# Designing a nanobody against a TonB C-terminal domain-containing protein

The target is a TonB C-terminal domain-containing protein from Alcaligenaceae, and the sequence used here may be a single domain of it. Its site combines a helical surface, a nearby strand and adjoining loops.

Target sequence: MIKTIATTTLLVAFLGINVAHADTDKNHEQLNQTILECAHAKLHFAYRQDNLKAHYEVLVDDKLQASDAQITHPSGEKAFDQAVIKALKDCPKYPEALRNSRFNGVFKYTR

The binder is a 125-residue nanobody (VHH) that starts as: DVQLVESGGGLVNPGGSLRLSCAASGRLSSNSWIGWFRQAPGKEREFVVAISRKGLILDAVSLEGRFTISRDNAKNTVYLQINSLRPEDTAVYYCASADLGPGTNLYSPDNYAYWGQGTLVTVSS

Predicted complex (target, then binder):
């Protein structure tokens, strides 16, 4: 009985994922800017190193707030990494597109 | 008002490197961003990279990291380092400034209020 209408469902999901990946690059840039805008006011200037790049993951809940934020690849300067996490958690409202989802992004900085 | 002056363009061989400068004068706010755009013949202006007054960077995913932005705050100057130059990088390169606010799209040239005159980069084919 496994006909598998589940198979049909899987095909639809697979095709949707492929289309979403192509559109997701453009959407990812827009979401990245929106998150960067949100966090921009929270970051401060006094980092020691040039060319810092912190990769992060933020989980956004049903209230469009960060339920979790973590560094997935550190920049090499703990103070920058910690400020990124704090800025992500202090963002008062995430974009609607991120409701109940995760976002992987990067903060890049130079002195 | 803000004035922007690009320099550093020229003719280079494929595989070479070039550093462009954008000297800013006038009043930039704490929310100002300086961006680099380029325009190849017959094409629209394309976003390359931007930097905020706080040093945060927004770059174009499609450019594969060959373009590096930096700054010298004492000189109020932003730099664009272009590595591994290819003939398709031939374009006029512009710096521009925008104030980031709600609804600003830093990827769009329409959101930049002030523009330099541009500097030509030619990569020989």

Every structure and binding outcome described here is computed, not measured. Residues are numbered sequentially along each chain, without an antibody numbering scheme.

In the starting model, the binder's CDR2 loop runs along the target strand at Lys108 and Thr110 and also reaches His40 on the target's helical surface. The binder's CDR3 loop meets that surface at target Glu29, Gln33 and Glu37. Each trial makes one or more swaps in the baseline, meaning the best design so far, and is compared with it.

1. Is P102K deleterious to binding of the target? No, it is predicted to be advantageous. In CDR3, the old proline and the new lysine both merely graze target Glu37, with no salt bridge appearing. The gains lie elsewhere: binder Trp33 now packs against target His40, binder Leu56 against target Phe45, and binder Leu58 against target Leu36. Removing a rigid proline may let the binder settle more closely. P102K joins the baseline.

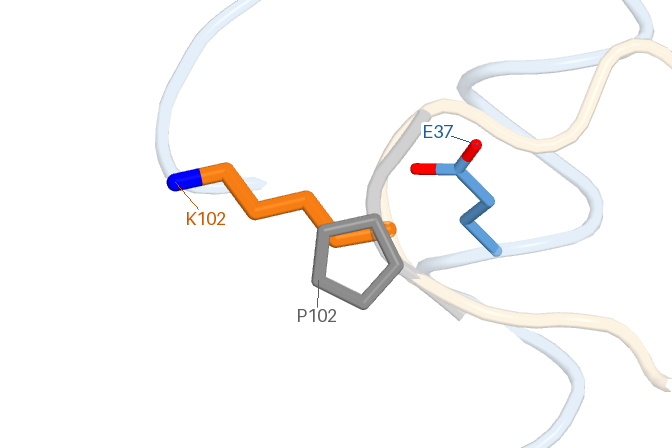
P102K beside target Glu37, with the old side chain in gray, the new one in orange and the target in blue. Each close-up shows one of several predicted models, with close polar atoms joined by dashes; the text counts only contacts that most of the models share.

2. Suppose someone swaps in N111E. Would that be an upgrade for binding? No, it is a predicted downgrade. Neither side chain at this CDR3 position keeps a lasting contact with the target. Binder Ile57 gains packing against target Tyr109, and binder Glu64 gains a salt bridge with target Lys53, so the contacts do not explain the decline. The baseline keeps Asn111.

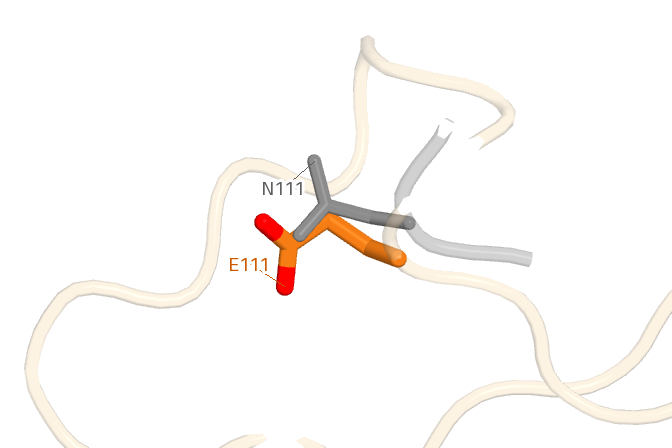
N111E, with no target residue near enough to be drawn.

3. Do S52A, K102N and Y107N together make a better or a worse binder? A far worse one, by prediction. In CDR2, Ala52 still rests against target His40 but lacks the hydroxyl that hydrogen-bonds to it. In CDR3, Asn102 loses a faint touch on target Glu37, while Asn107 trades tyrosine's packing on target Glu29 and hydrogen bond to target Asn32 for a brush with target Gln33. The backbone of binder Thr104 also lets go of that glutamine. Any of these losses could matter, and all three swaps are discarded.

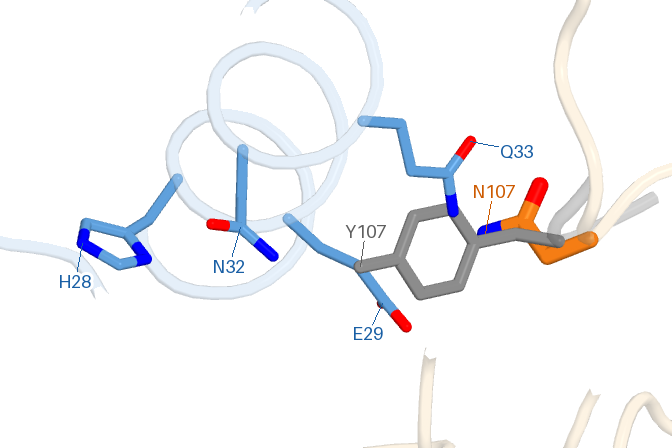
Y107N with target His28, Glu29, Asn32 and Gln33.

4. Is the combination of I51G, K54R and G101Y deleterious to binding? Yes, it is predicted to be severely so. In CDR2, Gly51 gives up a marginal contact with target Thr110. Binder Arg54 keeps lysine's hydrogen bond to the target His40 backbone and its packing on target Phe45, and adds a bond to the target Leu43 backbone, but stops packing against His40. In CDR3, Tyr101 only skims target Glu37, as glycine does. These modest changes hardly explain the result, although adding and removing glycines could alter loop shape. The baseline stands.

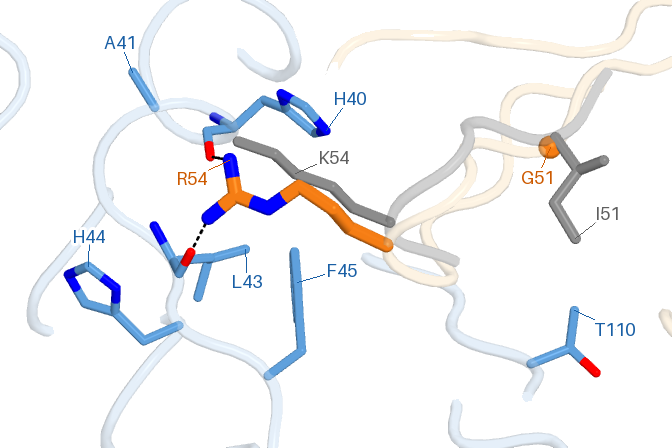
K54R and I51G with target residues including His40, Leu43, Phe45 and Thr110.

5. Would swapping in L56E be an upgrade for binding? No, the prediction is a steep downgrade. Leu56 of CDR2 nestles among target Leu36, His40, Leu43, Phe45 and Phe107, a largely hydrophobic patch. With glutamate there, the binder cannot be placed reliably on the target. A likely reason is the cost of burying a charge where leucine offers a matching nonpolar surface. Leucine stays.

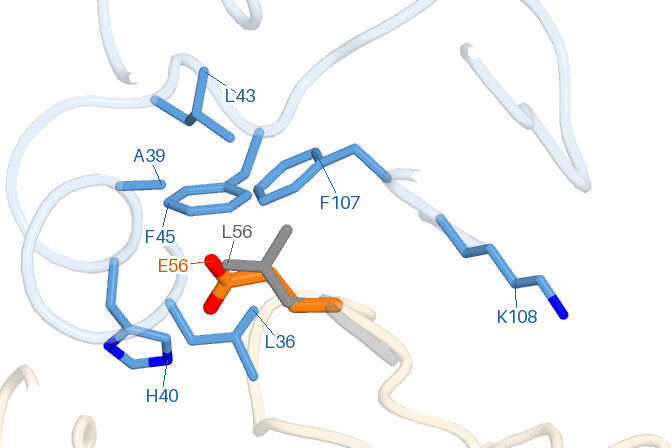
L56E laid onto the earlier design's pose, among target residues including Leu36, His40, Leu43, Phe45 and Phe107.

6. Can you assess whether W33V makes this a better or a worse binder? A better binder is predicted. Trp33 of CDR1 leans on target Leu36 and His40, whereas valine has no persistent target contact. Its neighbours rearrange: the binder Ser30 backbone bonds to target His40, binder Leu58 meets target Asn32, and binder Leu100 shifts from target Glu37 to Leu36, although binder Ser52 stops packing against His40. Removing the bulky ring may give other residues room to fit. W33V is carried forward with P102K.

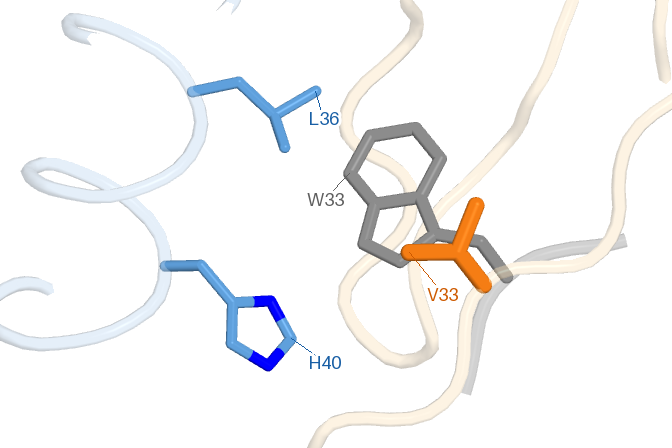
W33V with target Leu36 and His40.

7. Are N31Q, L100W and N105L together deleterious to binding? Yes, according to the prediction. Gln31 in CDR1 loses a light touch on target His40. In CDR3, Trp100 keeps leucine's contacts with target Leu36 and His40 and adds Glu37, while position 105 still just grazes target Gln33. Elsewhere, binder Ser52, Leu56 and Leu58 gain some packing, but Leu56 leaves target Leu36 and Ala39, and binder Ser30 loses its backbone bond. The larger ring may displace its neighbours, though its effect is not isolated. None of these swaps is kept.

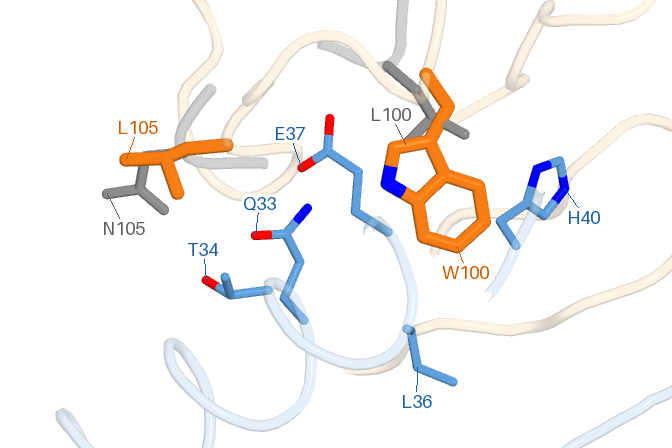
L100W and N105L with target Gln33, Thr34, Leu36, Glu37 and His40.

8. Suppose I57S is swapped in. Is that an upgrade for binding? No, it is a computed downgrade. This CDR2 position keeps its backbone-to-backbone hydrogen bond with target Lys108, but serine loses isoleucine's packing against target Lys108 and Thr110. A hydrogen bond gained between binder Tyr107 and target Asn32 does not rescue the design. The target strand seems to favor a sizeable nonpolar side chain on top of backbone pairing, and the baseline keeps Ile57.

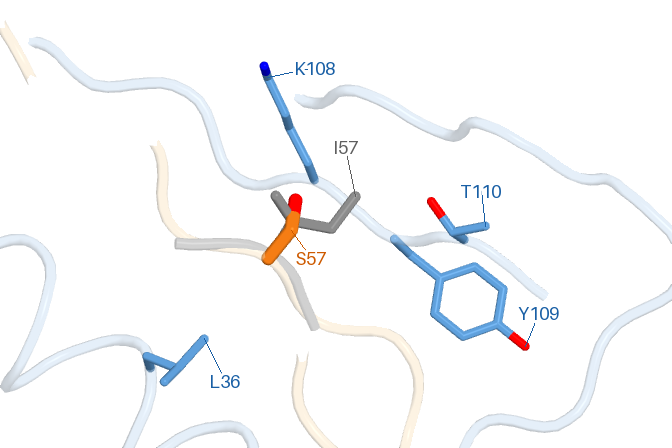
I57S with target Leu36, Lys108, Tyr109 and Thr110.

9. Does S30E turn this design into a better or a worse binder? Neither, as predicted binding stays comparable. Serine and glutamate at this CDR1 position both hydrogen-bond to target His40 through their backbone, which probably explains why the side chain makes so little difference. The baseline retains serine.

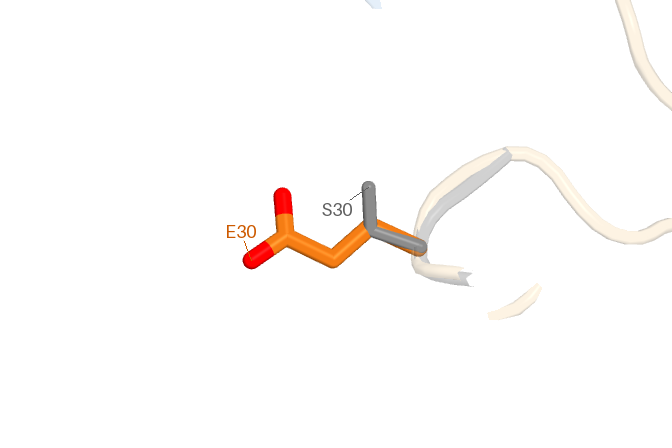
S30E, with no target residue close enough to be shown.

10. Is I57T deleterious to binding of the target? Yes, and the predicted harm is large. Like serine, threonine preserves the backbone bond to target Lys108 but loses the packing against target Lys108 and Thr110, even as binder Ile51 moves against Thr110. Sharing isoleucine's branched shape is apparently not enough in a smaller, more polar residue. The contacts do not explain why threonine fares worse than serine. The swap is dropped.

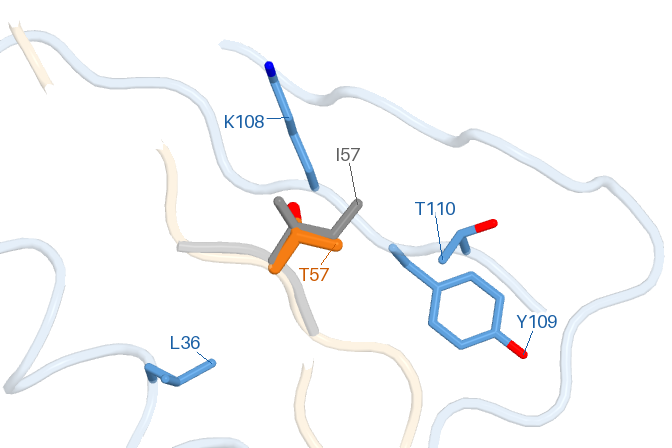
I57T with target Leu36, Lys108, Tyr109 and Thr110.

11. Suppose someone swaps in S52I, L58K and T104Q. Would that upgrade binding? No, it is modelled as a major downgrade. In the baseline, CDR2's Ser52 hydrogen-bonds to target His40 and its Leu58 rests on target Asn32, while the backbone of CDR3's Thr104 bonds to target Gln33. The variant has no trustworthy placement, so its contacts are unknown. Losing a small hydroxyl or adding a charge could each disturb CDR2, but no single swap can be blamed. The baseline is unchanged.

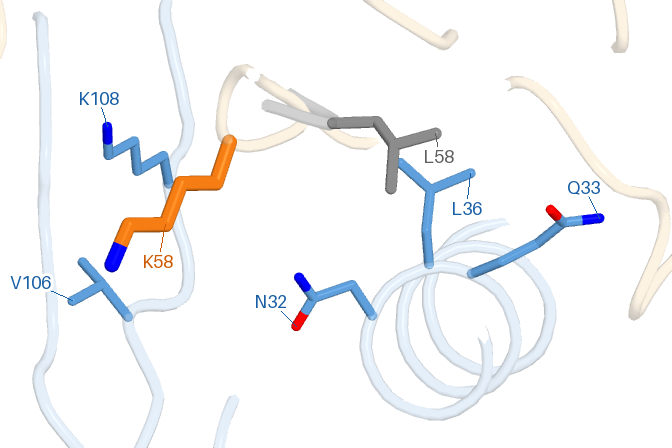
L58K laid onto the earlier design's pose, with target Asn32, Gln33, Leu36, Val106 and Lys108.

12. Would you expect a better or a worse binder from D59L, L100M and Y107W? The prediction is a much worse binder. In the baseline, Asp59 of CDR2 forms a salt bridge with target Lys108, binder Leu100 covers target Leu36 and His40, and binder Tyr107 lies against target Glu29. No dependable arrangement emerges for the variant. Leucine cannot supply the salt bridge, though the two CDR3 swaps may also contribute. All three are set aside.

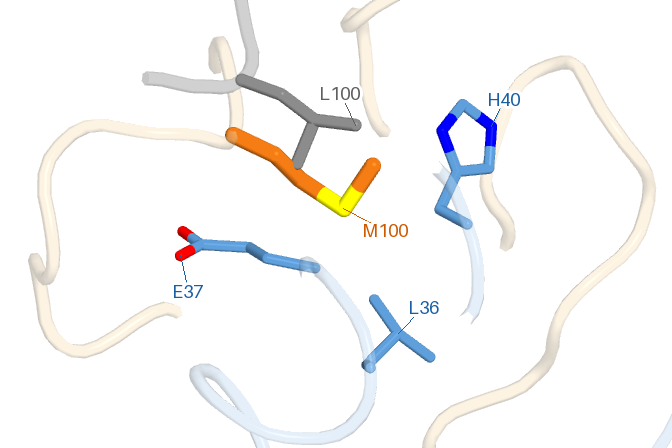
L100M with target Leu36, Glu37 and His40.

13. Is Y107I deleterious to binding? Yes, it is computed to be strongly deleterious. Tyrosine at this CDR3 position packs against target Glu29, whereas isoleucine only brushes target Glu29 and Gln33. Gains elsewhere, including a backbone hydrogen bond from binder Val61 to target Glu29, do not compensate. Hydrophobicity alone seems a poor substitute for tyrosine's long, flat, hydroxyl-tipped side chain, which stays in the baseline.

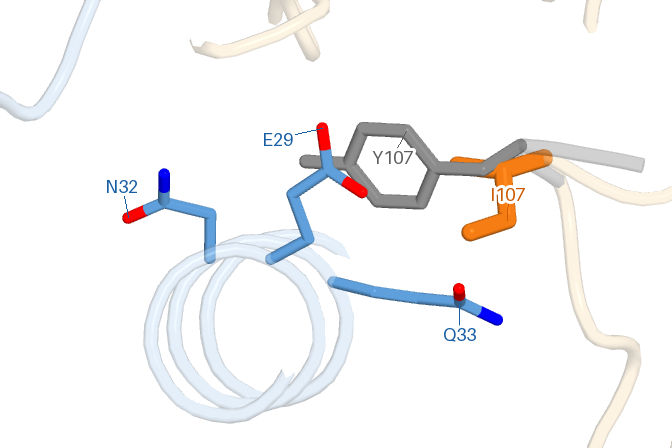
Y107I with target Glu29, Asn32 and Gln33.

14. If L56A, I57T and Y107F go in together, is that an upgrade for binding? No, it is a large predicted downgrade. Binder Leu56 ordinarily fills the space among target Leu36, Ala39, His40, Phe45 and Phe107, with binder Ile57 on the target strand and binder Tyr107 on target Glu29. The variant trims all three side chains and cannot be positioned with confidence. Because I57T is very costly alone, this trial cannot establish the effects of the other two swaps. Nothing is carried forward.

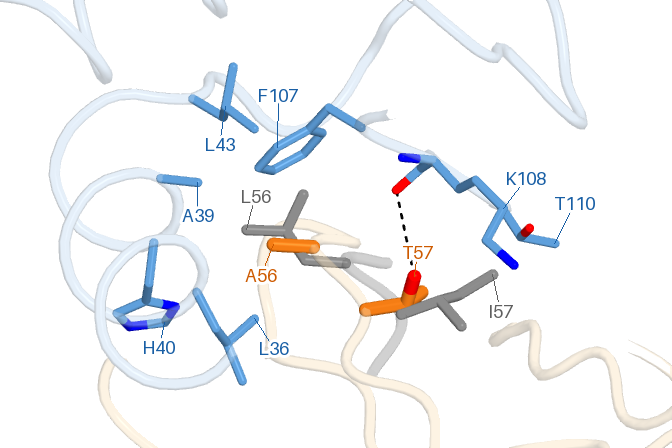
L56A and I57T with target residues including Leu36, His40, Phe107, Lys108 and Thr110.

15. Does Y107D make a better or a worse binder? A far worse binder is expected. In CDR3, aspartate forms a salt bridge with target Lys26, but tyrosine's packing against target Glu29 gives way to a close approach of two negative charges. In the binder framework, Val61 loses contact with target His28, and Arg71 loses its bond to the target Arg111 backbone. Lost packing and repulsion plausibly outweigh the new salt bridge. The baseline holds.

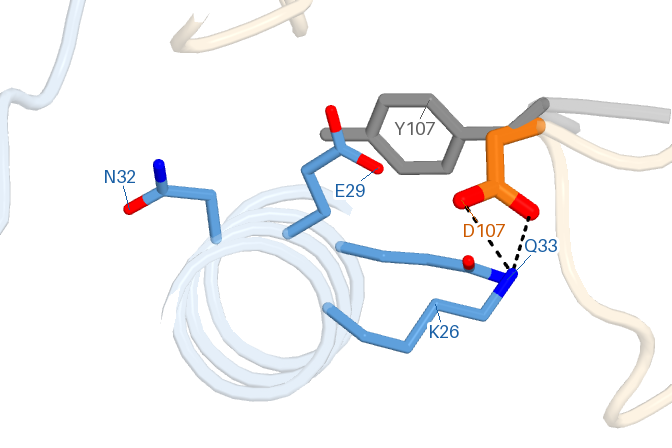
Y107D with target Lys26, Glu29, Asn32 and Gln33.

16. Is D59P deleterious to binding of the target? Yes, the modelled penalty is heavy. Asp59 of CDR2 both packs against target Lys108 and pairs with its positive charge, while the proline variant yields no reliable bound structure. Proline removes the charge and also constrains the backbone, so either effect could be responsible. Aspartate is retained.

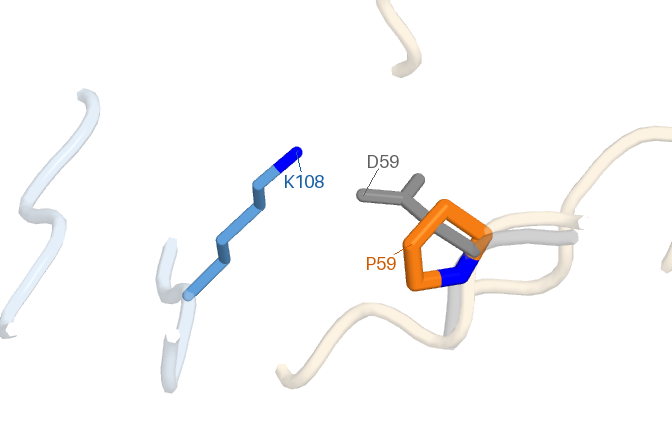
D59P laid onto the earlier design's pose, beside target Lys108.

17. Suppose the swap is Y107E. Would that be an upgrade for binding? No, a sharp downgrade is predicted. Glutamate still packs against target Glu29, as tyrosine does, but brings a like charge close to it. Binder Val61 loses its packing on target His28 and Glu29, and binder Leu106 loses its backbone bond to target Gln33, although binder Leu56 and Thr104 gain contacts. Reaching Glu29 appears to be insufficient when the chemistry is mismatched. Tyrosine remains.

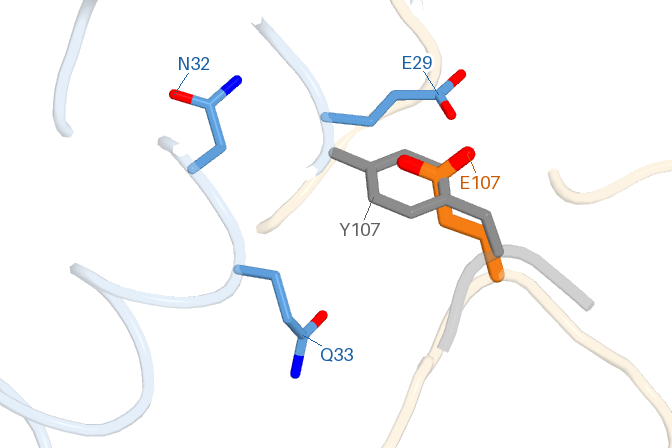
Y107E with target Glu29, Asn32 and Gln33.

18. Can you judge whether A98V, T104V and S108L give a better or a worse binder? A better one, by prediction. All three lie in CDR3. Positions 98 and 108 have no sustained target contact before or after, and Val104 keeps threonine's backbone hydrogen bond to target Gln33. Binder Ile57 gains packing against target Tyr109, while binder Arg71 loses its bond to the target Arg111 backbone. The more hydrophobic side chains may steady the loop, but the contacts offer no clear explanation and no swap is tested alone. All three enter the baseline.

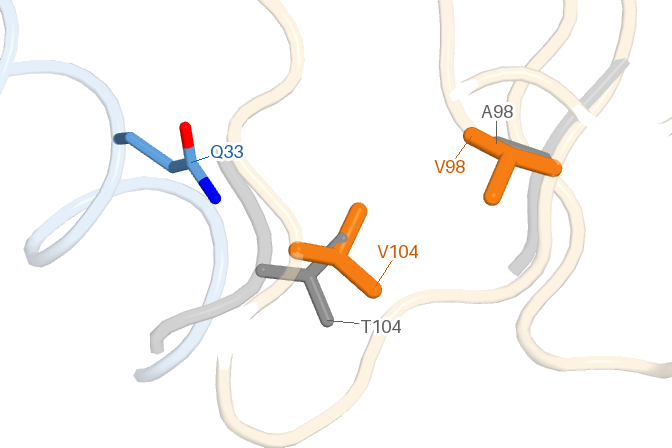
T104V and A98V with target Gln33.

19. Are K54R, L58I and Y107K together deleterious to binding? Yes, they are predicted to be highly deleterious. In the baseline, CDR2's Lys54 bonds to the backbone of target His40 and Leu43, its Leu58 touches target Asn32, and CDR3's Tyr107 rests on target Glu29. Lysine might seem a natural partner for that glutamate, yet the variant has no convincing placement. Losing tyrosine is a plausible cause given the single swaps there, though the CDR2 changes may share the blame. The baseline stays as it is.

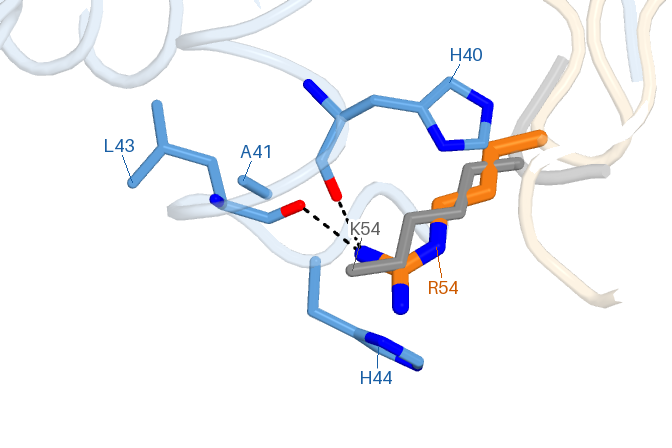
K54R with target His40, Ala41, Leu43 and His44.

The best design overall comes from trial 18 and carries W33V, A98V, P102K, T104V and S108L. It is predicted to bind far better than the starting design, and its interface is modelled with confidence.

Final sequence: DVQLVESGGGLVNPGGSLRLSCAASGRLSSNSVIGWFRQAPGKEREFVVAISRKGLILDAVSLEGRFTISRDNAKNTVYLQINSLRPEDTAVYYCASVDLGKGVNLYLPDNYAYWGQGTLVTVSS

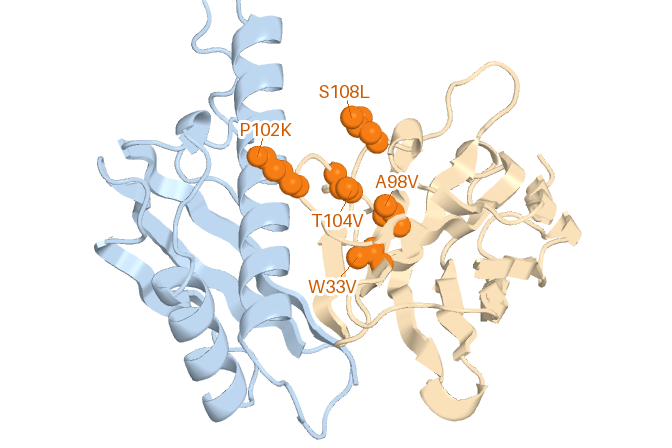
The whole final complex, with the target in pale blue, the binder in pale orange and the side chains that differ from the start as orange spheres.

For this target, the predictions favor a binder anchored by CDR2. Leu56 supplies a nonpolar side chain for the patch around target Leu36, Phe45 and Phe107. Binder Gly55 and Ile57 pair with the backbone of the target strand, with isoleucine adding hydrophobic cover, and binder Asp59 offers a negative charge to target Lys108. Around target His40, the best model keeps the small hydroxyl of binder Ser52, the long hydrogen-bond donor Lys54 and the nonpolar Leu100, although none of these is tested alone.

In CDR3, the predictions favor tyrosine at 107 against target Glu29, along with backbone hydrogen bonds from binder positions 104 and 106 to target Gln33. They also favor valine over tryptophan at binder position 33, lysine over proline at 102, and Val98, Val104 and Leu108 as a set, all of which seem to help indirectly. The binder changes to avoid are a negative charge at 56, small polar residues at 57, proline at 59, and replacing Tyr107 with isoleucine or an acidic residue.